The target is a ubiquitin-like domain-containing protein from Kwoniella.

Target sequence: MSGCVDGPTFVEQVRLIFVDKTQNPTHKVWEGCISAYGQLSGIFQRWVDENHPGSPVGQYSFTLDSLQGQPLSGDETCKELDVHSGRKIFAIVWLG

Starting nanobody, numbered sequentially: QVQLVESGGGLVQAGGSLRLSCAASGSISGLLNMGWYRQAPGKQRELVAVISNFGLISYADSVEGRSTISSDNAKNTVYLQLSSLKPEDTAVYYCNAKKTYSGNRKDYDDYWGQGTQVTVSS

Here is the predicted structure of the unmutated complex.
Amino acid sequence: MSGCVDGPTFVEQVRLIFVDKTQNPTHKVWEGCISAYGQLSGIFQRWVDENHPGSPVGQYSFTLDSLQGQPLSGDETCKELDVHSGRKIFAIVWLG
Amino acid sequence: QVQLVESGGGLVQAGGSLRLSCAASGSISGLLNMGWYRQAPGKQRELVAVISNFGLISYADSVEGRSTISSDNAKNTVYLQLSSLKPEDTAVYYCNAKKTYSGNRKDYDDYWGQGTQVTVSS
């Protein structure tokens, strides 16, 4: 179940679910699509632009599946991580 | 150098509340965030709550809904209010600050307090 179904594309798309763990988020949950071969930094930036406009992306840390999940630098791709549509990325205040 | 001093720990009955304080002193310009971590015997240190220099706040799942982090910038002090305390919250609570001296968050140092014990009796 991709949720990225209305594009005429030959490139595999992955639908990711961002869970905002900051206090008082604009959207607690946000969904976006990225090429399976695209670096995650691109969708991190889109998430910030739509959910925390004006905030630098460096103010956040991103993890896969849970707050205690694999930290994501943004250099990874869904293909490298074997990540498929419906997976969650948790966004929290930057922790170093 | 930054000194962090925690206070407010102690023994409390389950269901009770505590307010922890962390006073920062010394060379405090360039602080990027301050936060609370805890470590129970035999467990890894874990995040409890963090507040950034932009005012962004995050909580660990284990305390979300029963903790509040806040700051008093005039006193360079960060507070953690814990309520509905459980025996599982028993731990040493440490204050942390991350400071940049270059303006780049990748060039930061960690500073830690000595910790304050919280013990929740059943």
């Amino acid at each position: 179940m991709s949720g990225c179904v209305d594009g005429p594309t030959f490139v595999e798309q992955v639908r990711l679910i961002f869970v905002d763990k900051t206090q008082n988020p604009t959207h607690k949950v946000w969904e976006g699509c990225i090429s399976a071969y695209g670096q995650l930094s691109g969708i991190f930036q889109r998430w910030v632009d739509e959910n925390h406009p004006g905030s630098p992306v460096g103010q956040y840390s991103f993890t896969l599946d849970s707050l205690q999940g694999q930290p994501l630098s943004g250099d990874e791709t869904c293909k490298e991580l074997d990540v498929h549509s419906g997976r969650k990325i948790f966004a929290i205040v930057w922790l170093g | 150098q930054v000194q962090l001093v925690e206070s407010g720990g102690g023994l409390v009955q389950a269901g009770g509340s505590l307010r922890l304080s962390c006073a920062a002193s010394g060379s405090i310009s360039g602080l990027l965030n301050m936060g609370w971590y805890r470590q129970a015997p035999g467990k890894q240190r874990e995040l409890v709550a963090v507040i950034s220099n932009f005012g962004l706040i995050s909580y660990a799942d284990s305390v979300e809904g029963r903790s509040t982090i806040s700051s008093d910038n005039a006193k360079n002090t960060v507070y953690l209010q814990l309520s509905s305390l459980k025996p599982e919250d028993t731990a040493v609570y440490y204050c942390n600050a991350k400071k940049t001296y270059s303006g780049n968050r990748k060039d930061y140092d960690d500073y830690w307090g000595q910790g304050t014990q919280v013990t929740v009796s059943s």

All structures and effects on binding are computed estimates, untested by experiment.

## Trial 1

The starting nanobody, the first template, receives p.Ser52Asp + p.Tyr59Lys + p.Lys98Tyr. In CDR2, Ser52 hydrogen-bonds to target Gln59 and Tyr59 makes only glancing contact; in CDR3, Lys98 lies against target Trp94, Leu95 and Gly96.

The variant is predicted to bind far less strongly. No reliable pose emerges, so the cause is uncertain, though a rigid ring may fit poorly where flexible lysine lay.

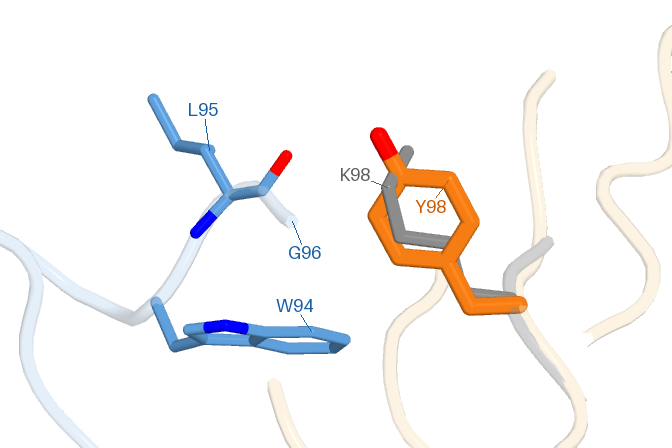
The p.Lys98Tyr variant is laid onto the template's pose near target Trp94, Leu95 and Gly96, with the old side chain gray, the new orange and target residues blue. Throughout, dashed lines are the polar contacts of just the one model drawn; the description keeps to bonds found in a majority of the models.

## Trial 2

In p.Val50Ile + p.Tyr59Asn + p.Arg105Trp, Tyr59 changes along with Val50, which touches target Val93 and Leu95, and CDR3 Arg105, which contacts target Gly58 and Trp94.

Predicted affinity is similar, and the template stays. Ile50 and Trp105 keep the packing, and Asn59 remains peripheral. Arginine's hydrogen bond to the target Gly58 backbone disappears, suggesting it is dispensable, although Lys98 gains one to the target Leu95 backbone.

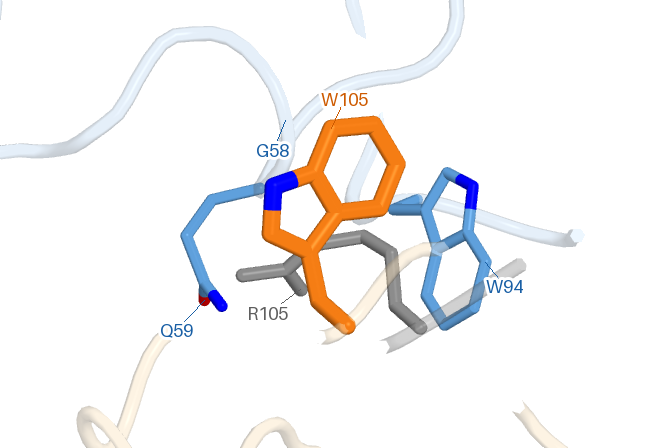
Substitution p.Arg105Trp is shown with target Gly58, Gln59 and Trp94.

## Trial 3

Under evaluation is p.Asn33Ile + p.Asn53Ser + p.Lys98Phe. Asn33 in CDR1 hydrogen-bonds to the backbone of target Trp94, which Lys98 also touches; Asn53 grazes target Gln59.

The result is a much looser predicted binder, without a dependable pose. Another ring at position 98 raises suspicion but does not isolate the cause.

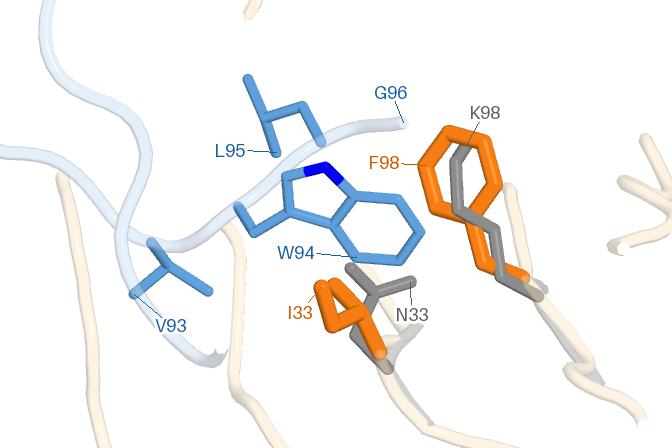
Substitutions p.Lys98Phe + p.Asn33Ile appear beside target Val93, Trp94, Leu95 and Gly96.

## Trial 4

Next comes p.Ile57Asn + p.Ser58Thr + p.Ser102Asn. In CDR2, Ile57 pairs backbones with target Gln23, while Ser58 hydrogen-bonds to the backbone of target Lys21 and Val93 and touches target Ile92 and Val93. Ser102 has no steady contact.

Predicted affinity is greatly improved, and this becomes the template. Thr58 keeps serine's bonds and also reaches target Leu67, plausibly through its added methyl. Asn57 pairs with target Thr22 instead, and Asn102 stays free. Binder Leu56, Tyr59 and Glu64 gain contacts with target Thr22, Asn24 and His27 respectively, although Ser52 loses its bond.

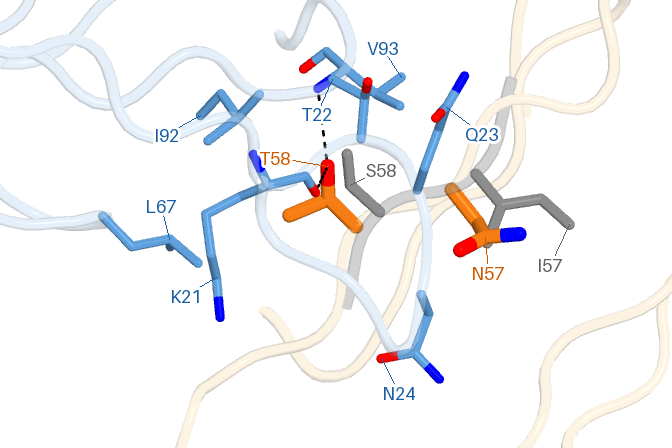
Substitutions p.Ser58Thr + p.Ile57Asn are shown among target Lys21 to Asn24, Leu67, Ile92 and Val93.

## Trial 5

With p.Asn57Pro + p.Thr58Leu + p.Thr100His, both newly fitted CDR2 residues change, as does CDR3 Thr100, which touches target Trp94.

It would seem that modeled affinity falls sharply; no credible pose is found. Proline lacks a backbone NH and leucine a hydroxyl, so either could disrupt CDR2's hydrogen bonding.

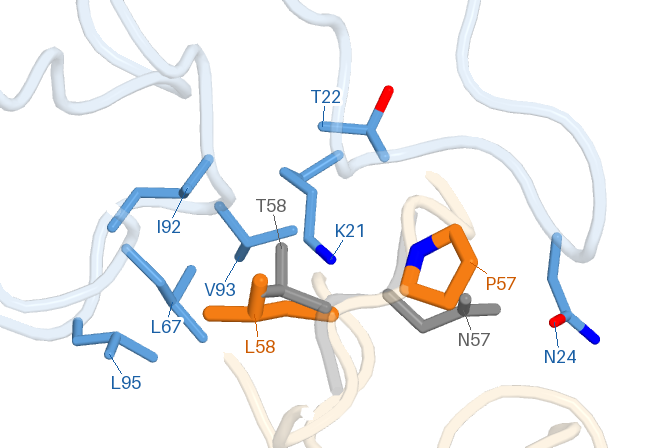
Substitutions p.Thr58Leu + p.Asn57Pro appear near target Lys21, Thr22, Ile92 and Val93.

## Trial 6

In p.Phe54Leu + p.Arg105Val + p.Asp107Asn, the outgoing Phe54 rests on target Gln59, Arg105 contacts target Gly58, Gln59 and Trp94, and Asp107 has no steady partner.

The variant is predicted to bind more strongly and is carried forward. Leu54 still meets target Gln59, Val105 retains target Gly58 and Trp94, and Asn107 stays free. Binder Ser52 and Asn53 now hydrogen-bond to target Gln59, though Thr58 leaves target Leu67. Smaller side chains may let CDR2 settle against the glutamine.

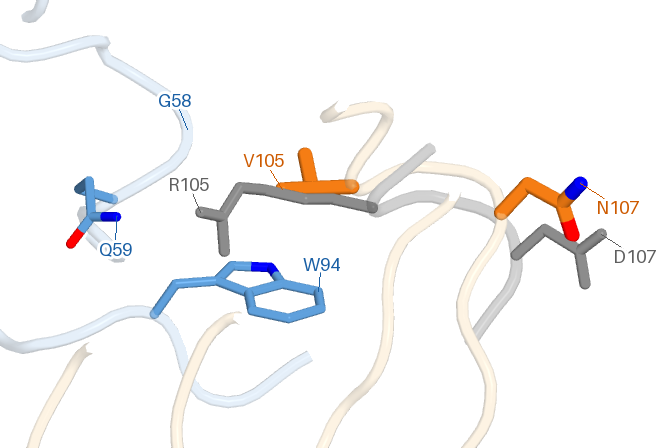
Substitutions p.Arg105Val + p.Asp107Asn are shown with target Gly58, Gln59 and Trp94.

## Trial 7

Variant p.Leu32His + p.Leu54Phe + p.Val105Pro alters CDR1 Leu32, on target Trp94; Leu54, on target Gln59; and Val105, on target Gly58 and Trp94.

Computed affinity is lower than the template's. His32 adds a hydrogen bond to target Gln59 and Phe54 reaches target Pro56, but Pro105 loses target Gly58. That loss, or the cost of burying polar histidine, may outweigh the additions.

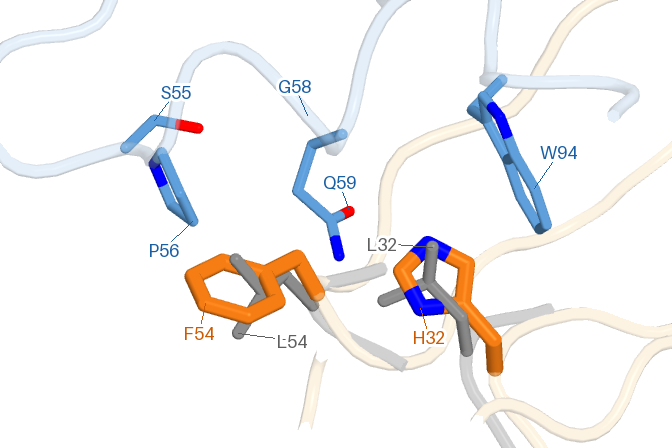
Substitutions p.Leu54Phe + p.Leu32His appear near target Pro56, Gln59 and Trp94.

## Trial 8

The candidate is p.Gly30Ser + p.Asn33Val + p.Asn57Ile. Gly30 has no steady contact, Asn33 bonds to the target Trp94 backbone, and Asn57 pairs with target Thr22.

This is a tighter predicted binder and becomes the template. Val33 trades the hydrogen bond for packing on target Val93 and Trp94, which plausibly suits this hydrophobic patch. Ile57 keeps the pairing and adds a backbone bond to target Asn24; Ser30 stays free. Isoleucine's return suggests that trial 4's gain did not depend on Asn57.

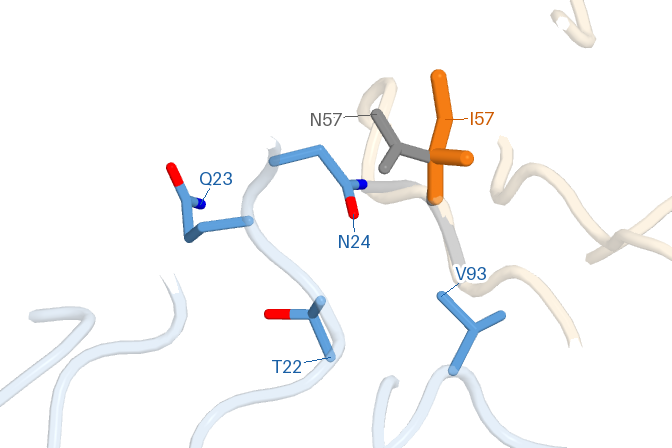
Substitution p.Asn57Ile is shown with target Thr22, Gln23, Asn24 and Val93.

## Trial 9

Variant p.Leu54Thr + p.Leu56Phe + p.Tyr59Arg changes CDR2, where Leu54 touches target Gln59, Leu56 target Thr22 and Tyr60, and Tyr59 target Asn24.

Predicted affinity is greatly diminished. Arg59 bonds to target Asn24, but Ile57 no longer does. Phe56 swaps target Tyr60 for Gln23 and His52, Thr54 scarcely reaches target Gln59, and the bonds from Ser52 and Asn53 vanish. The loop probably sits less snugly.

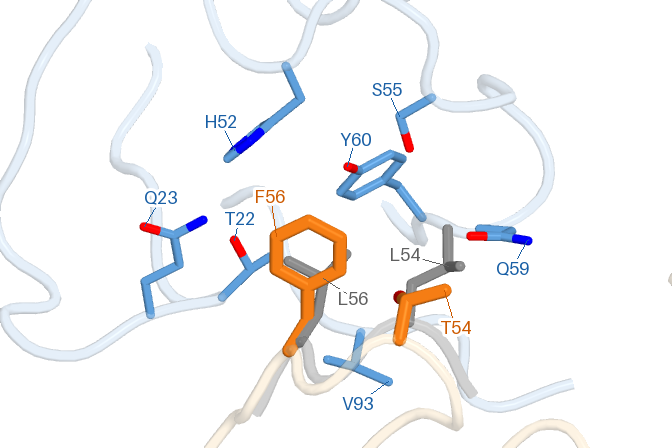
Substitutions p.Leu56Phe + p.Leu54Thr appear among target Thr22, Gln23, His52, Gln59 and Tyr60.

## Trial 10

In p.Asn53Glu + p.Thr58Ser + p.Val105Leu, the outgoing Asn53 bonds to target Gln59, Thr58 packs against target Ile92 and Val93, and Val105 against target Gly58 and Trp94.

These substitutions appear to leave predicted affinity much lower. Leu105 preserves its contacts, but Glu53 disengages and Ser58 loses target Ile92. The binder's contacts with target Asn24 and His27 also go. This partly reverses trial 4, supporting a role for threonine's methyl.

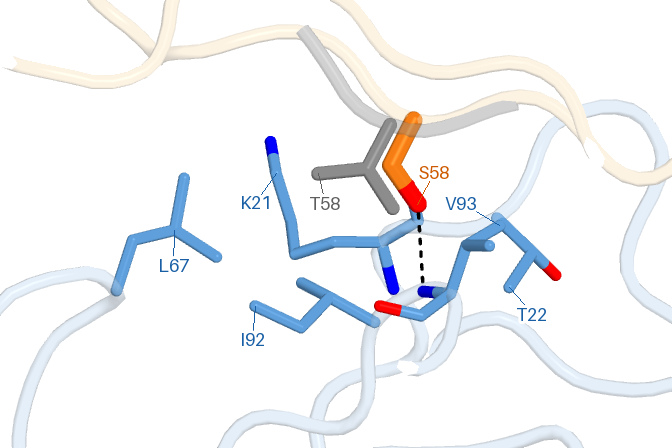
Substitution p.Thr58Ser is shown with target Lys21, Thr22, Leu67, Ile92 and Val93.

## Trial 11

Variant p.Val33Tyr + p.Leu54Asn + p.Thr100Asn replaces Val33 and Thr100, both against target Trp94, and Leu54, against target Gln59.

It is expected to bind far less strongly. Tyr33 keeps its packing and bonds to the target Gln59 backbone, but Asn54 barely reaches that residue, and Ser52 and Asn53 lose their bonds. Leu32 and Asn100 leave target Trp94. Tyrosine's bulk may displace its neighbors.

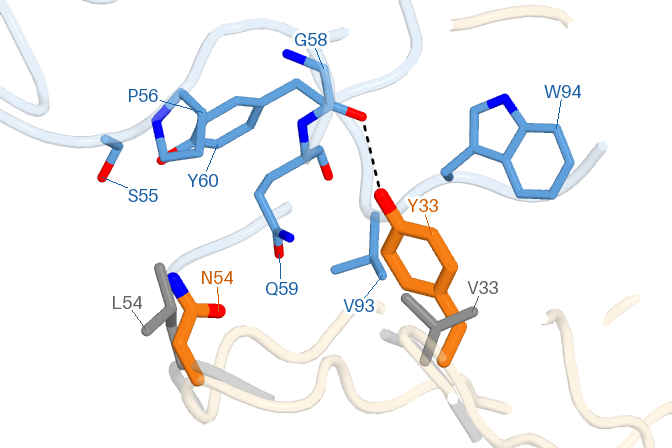
Substitutions p.Val33Tyr + p.Leu54Asn appear near target Gln59, Val93 and Trp94.

## Trial 12

With p.Thr58Val + p.Lys98Ile + p.Val105Ser, the changes fall on Thr58, bonded to the target Lys21 and Val93 backbone, and on Lys98 and Val105, both against target Trp94.

Computed affinity is far below the template's, with no trustworthy pose. Valine mimics threonine's shape without its hydroxyl, a plausible cost, though losing Lys98 could suffice.

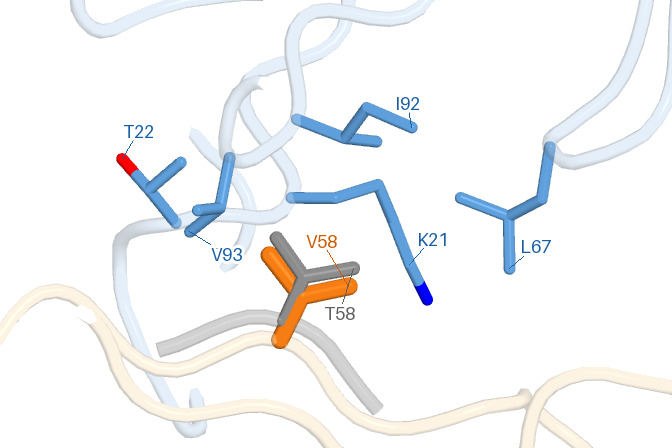
Substitution p.Thr58Val is shown near target Lys21, Ile92 and Val93.

## Trial 13

Under evaluation is p.Ile57Arg + p.Lys98Asp + p.Thr100Leu. Ile57 bonds through its backbone to target Thr22 and Asn24; Lys98 and Thr100 contact target Trp94.

The result is a far looser predicted binder that cannot be reliably placed. Aspartate shortens position 98 and reverses its charge, which may suit the target's carboxyl terminus at Gly96 poorly.

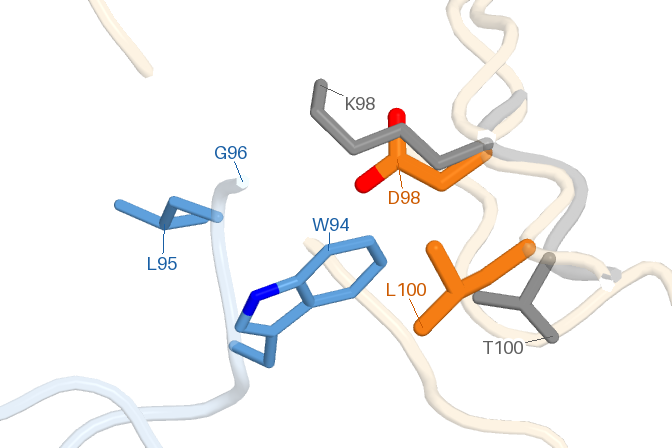
The variant's p.Lys98Asp + p.Thr100Leu are laid onto the template's pose beside target Trp94, Leu95 and Gly96.

## Trial 14

In p.Val33Asn + p.Tyr101Phe + p.Val105Pro, the outgoing Val33 covers target Val93 and Trp94, Val105 meets target Gly58 and Trp94, and Tyr101 lacks a steady contact.

Predicted affinity is diminished. Asn33 regains its bond to the target Trp94 backbone but gives up packing, Pro105 again loses target Gly58, and Phe101 stays free. Together with trials 7 and 8, this points toward valine at both contact positions.

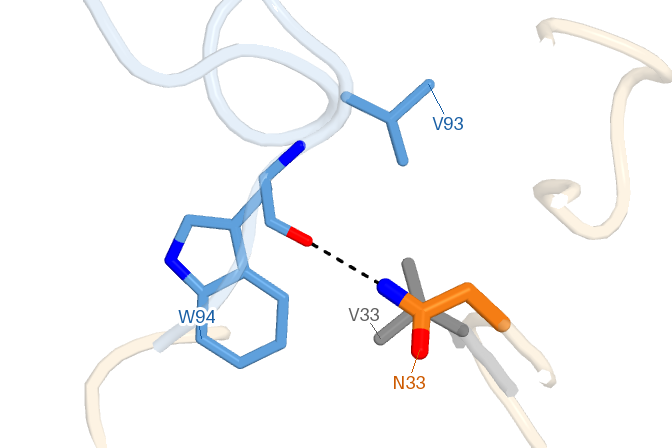
Substitution p.Val33Asn is shown with target Val93 and Trp94.

## Trial 15

Variant p.Leu56Phe + p.Lys98Ser + p.Thr100Trp changes Leu56, against target Thr22 and Tyr60, and Lys98 and Thr100, against target Trp94.

It would seem that predicted affinity drops steeply, and no convincing pose results. Serine may be too short to replace lysine, while either new ring could crowd the interface.

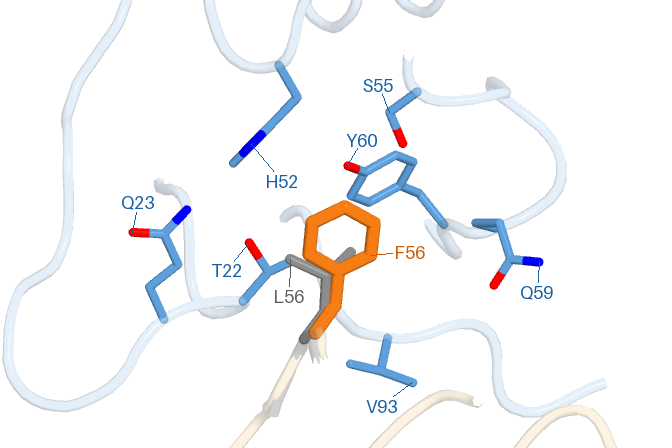
Substitution p.Leu56Phe appears among target Thr22, Gln23, His52 and Tyr60.

## Trial 16

In p.Leu54Glu + p.Tyr59Arg + p.Lys98Gln, the outgoing Leu54 touches target Gln59, Tyr59 target Asn24, and Lys98 target Trp94 through Gly96.

The variant is predicted to bind much less strongly. Glu54 keeps its contact, and Arg59 again bonds to target Asn24 while Ile57 lets go. Gln98 touches target Trp94 and bonds to the Gly96 backbone, but it and framework Leu47 both lose target Leu95. Lysine's length and charge may both matter.

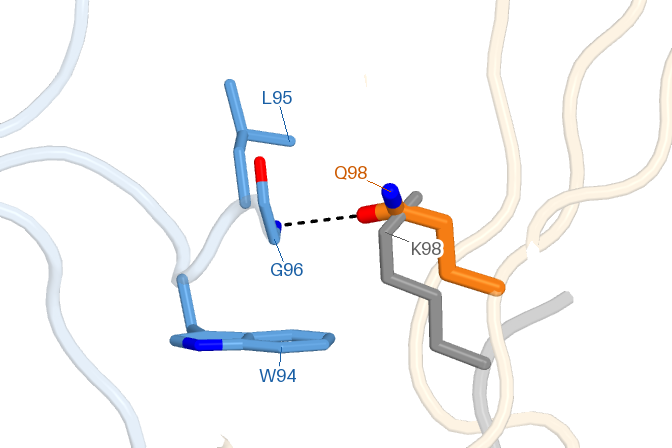
Substitution p.Lys98Gln is shown with target Trp94, Leu95 and Gly96.

## The resulting design

The best design comes from trial 8 and carries p.Gly30Ser + p.Asn33Val + p.Phe54Leu + p.Ser58Thr + p.Ser102Asn + p.Arg105Val + p.Asp107Asn. Its interface is confidently modeled, and its predicted binding is far stronger than at the start.

Final sequence: QVQLVESGGGLVQAGGSLRLSCAASGSISSLLVMGWYRQAPGKQRELVAVISNLGLITYADSVEGRSTISSDNAKNTVYLQLSSLKPEDTAVYYCNAKKTYNGNVKNYDDYWGQGTQVTVSS

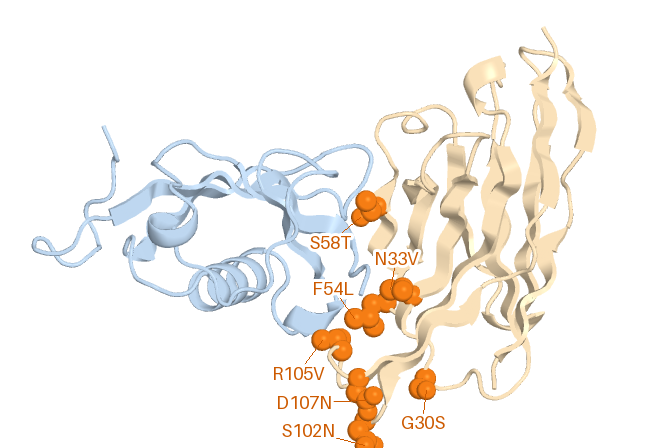
The final complex shows the target in pale blue, the binder in pale orange and side chains differing from the start as orange spheres.

## What the target asks of a binder

Because substitutions came in groups, individual preferences remain inferences. The predictions favor nonpolar packing around target Val93, Trp94 and Leu95, supplied by binder Leu32, Val33, Leu47, Val50, Thr100, Val105 and Tyr108. They favor keeping long, positive Lys98, since every variant replacing it has far weaker predicted binding.

In CDR2, they favor threonine at 58, combining a hydroxyl with a methyl; leucines at 54 and 56; and small polar residues at 52 and 53 to bond with target Gln59. A backbone free to hydrogen-bond at 57, with Tyr59, engages the target's Thr22 to Asn24 loop. Framework Asp61 and Glu64, never varied, form salt bridges with target Lys21.

The predictions argue against proline at 57 or 105, aromatic bulk at 33 or 56, polar replacements at 54, and new hydrogen bonds gained at the expense of packing.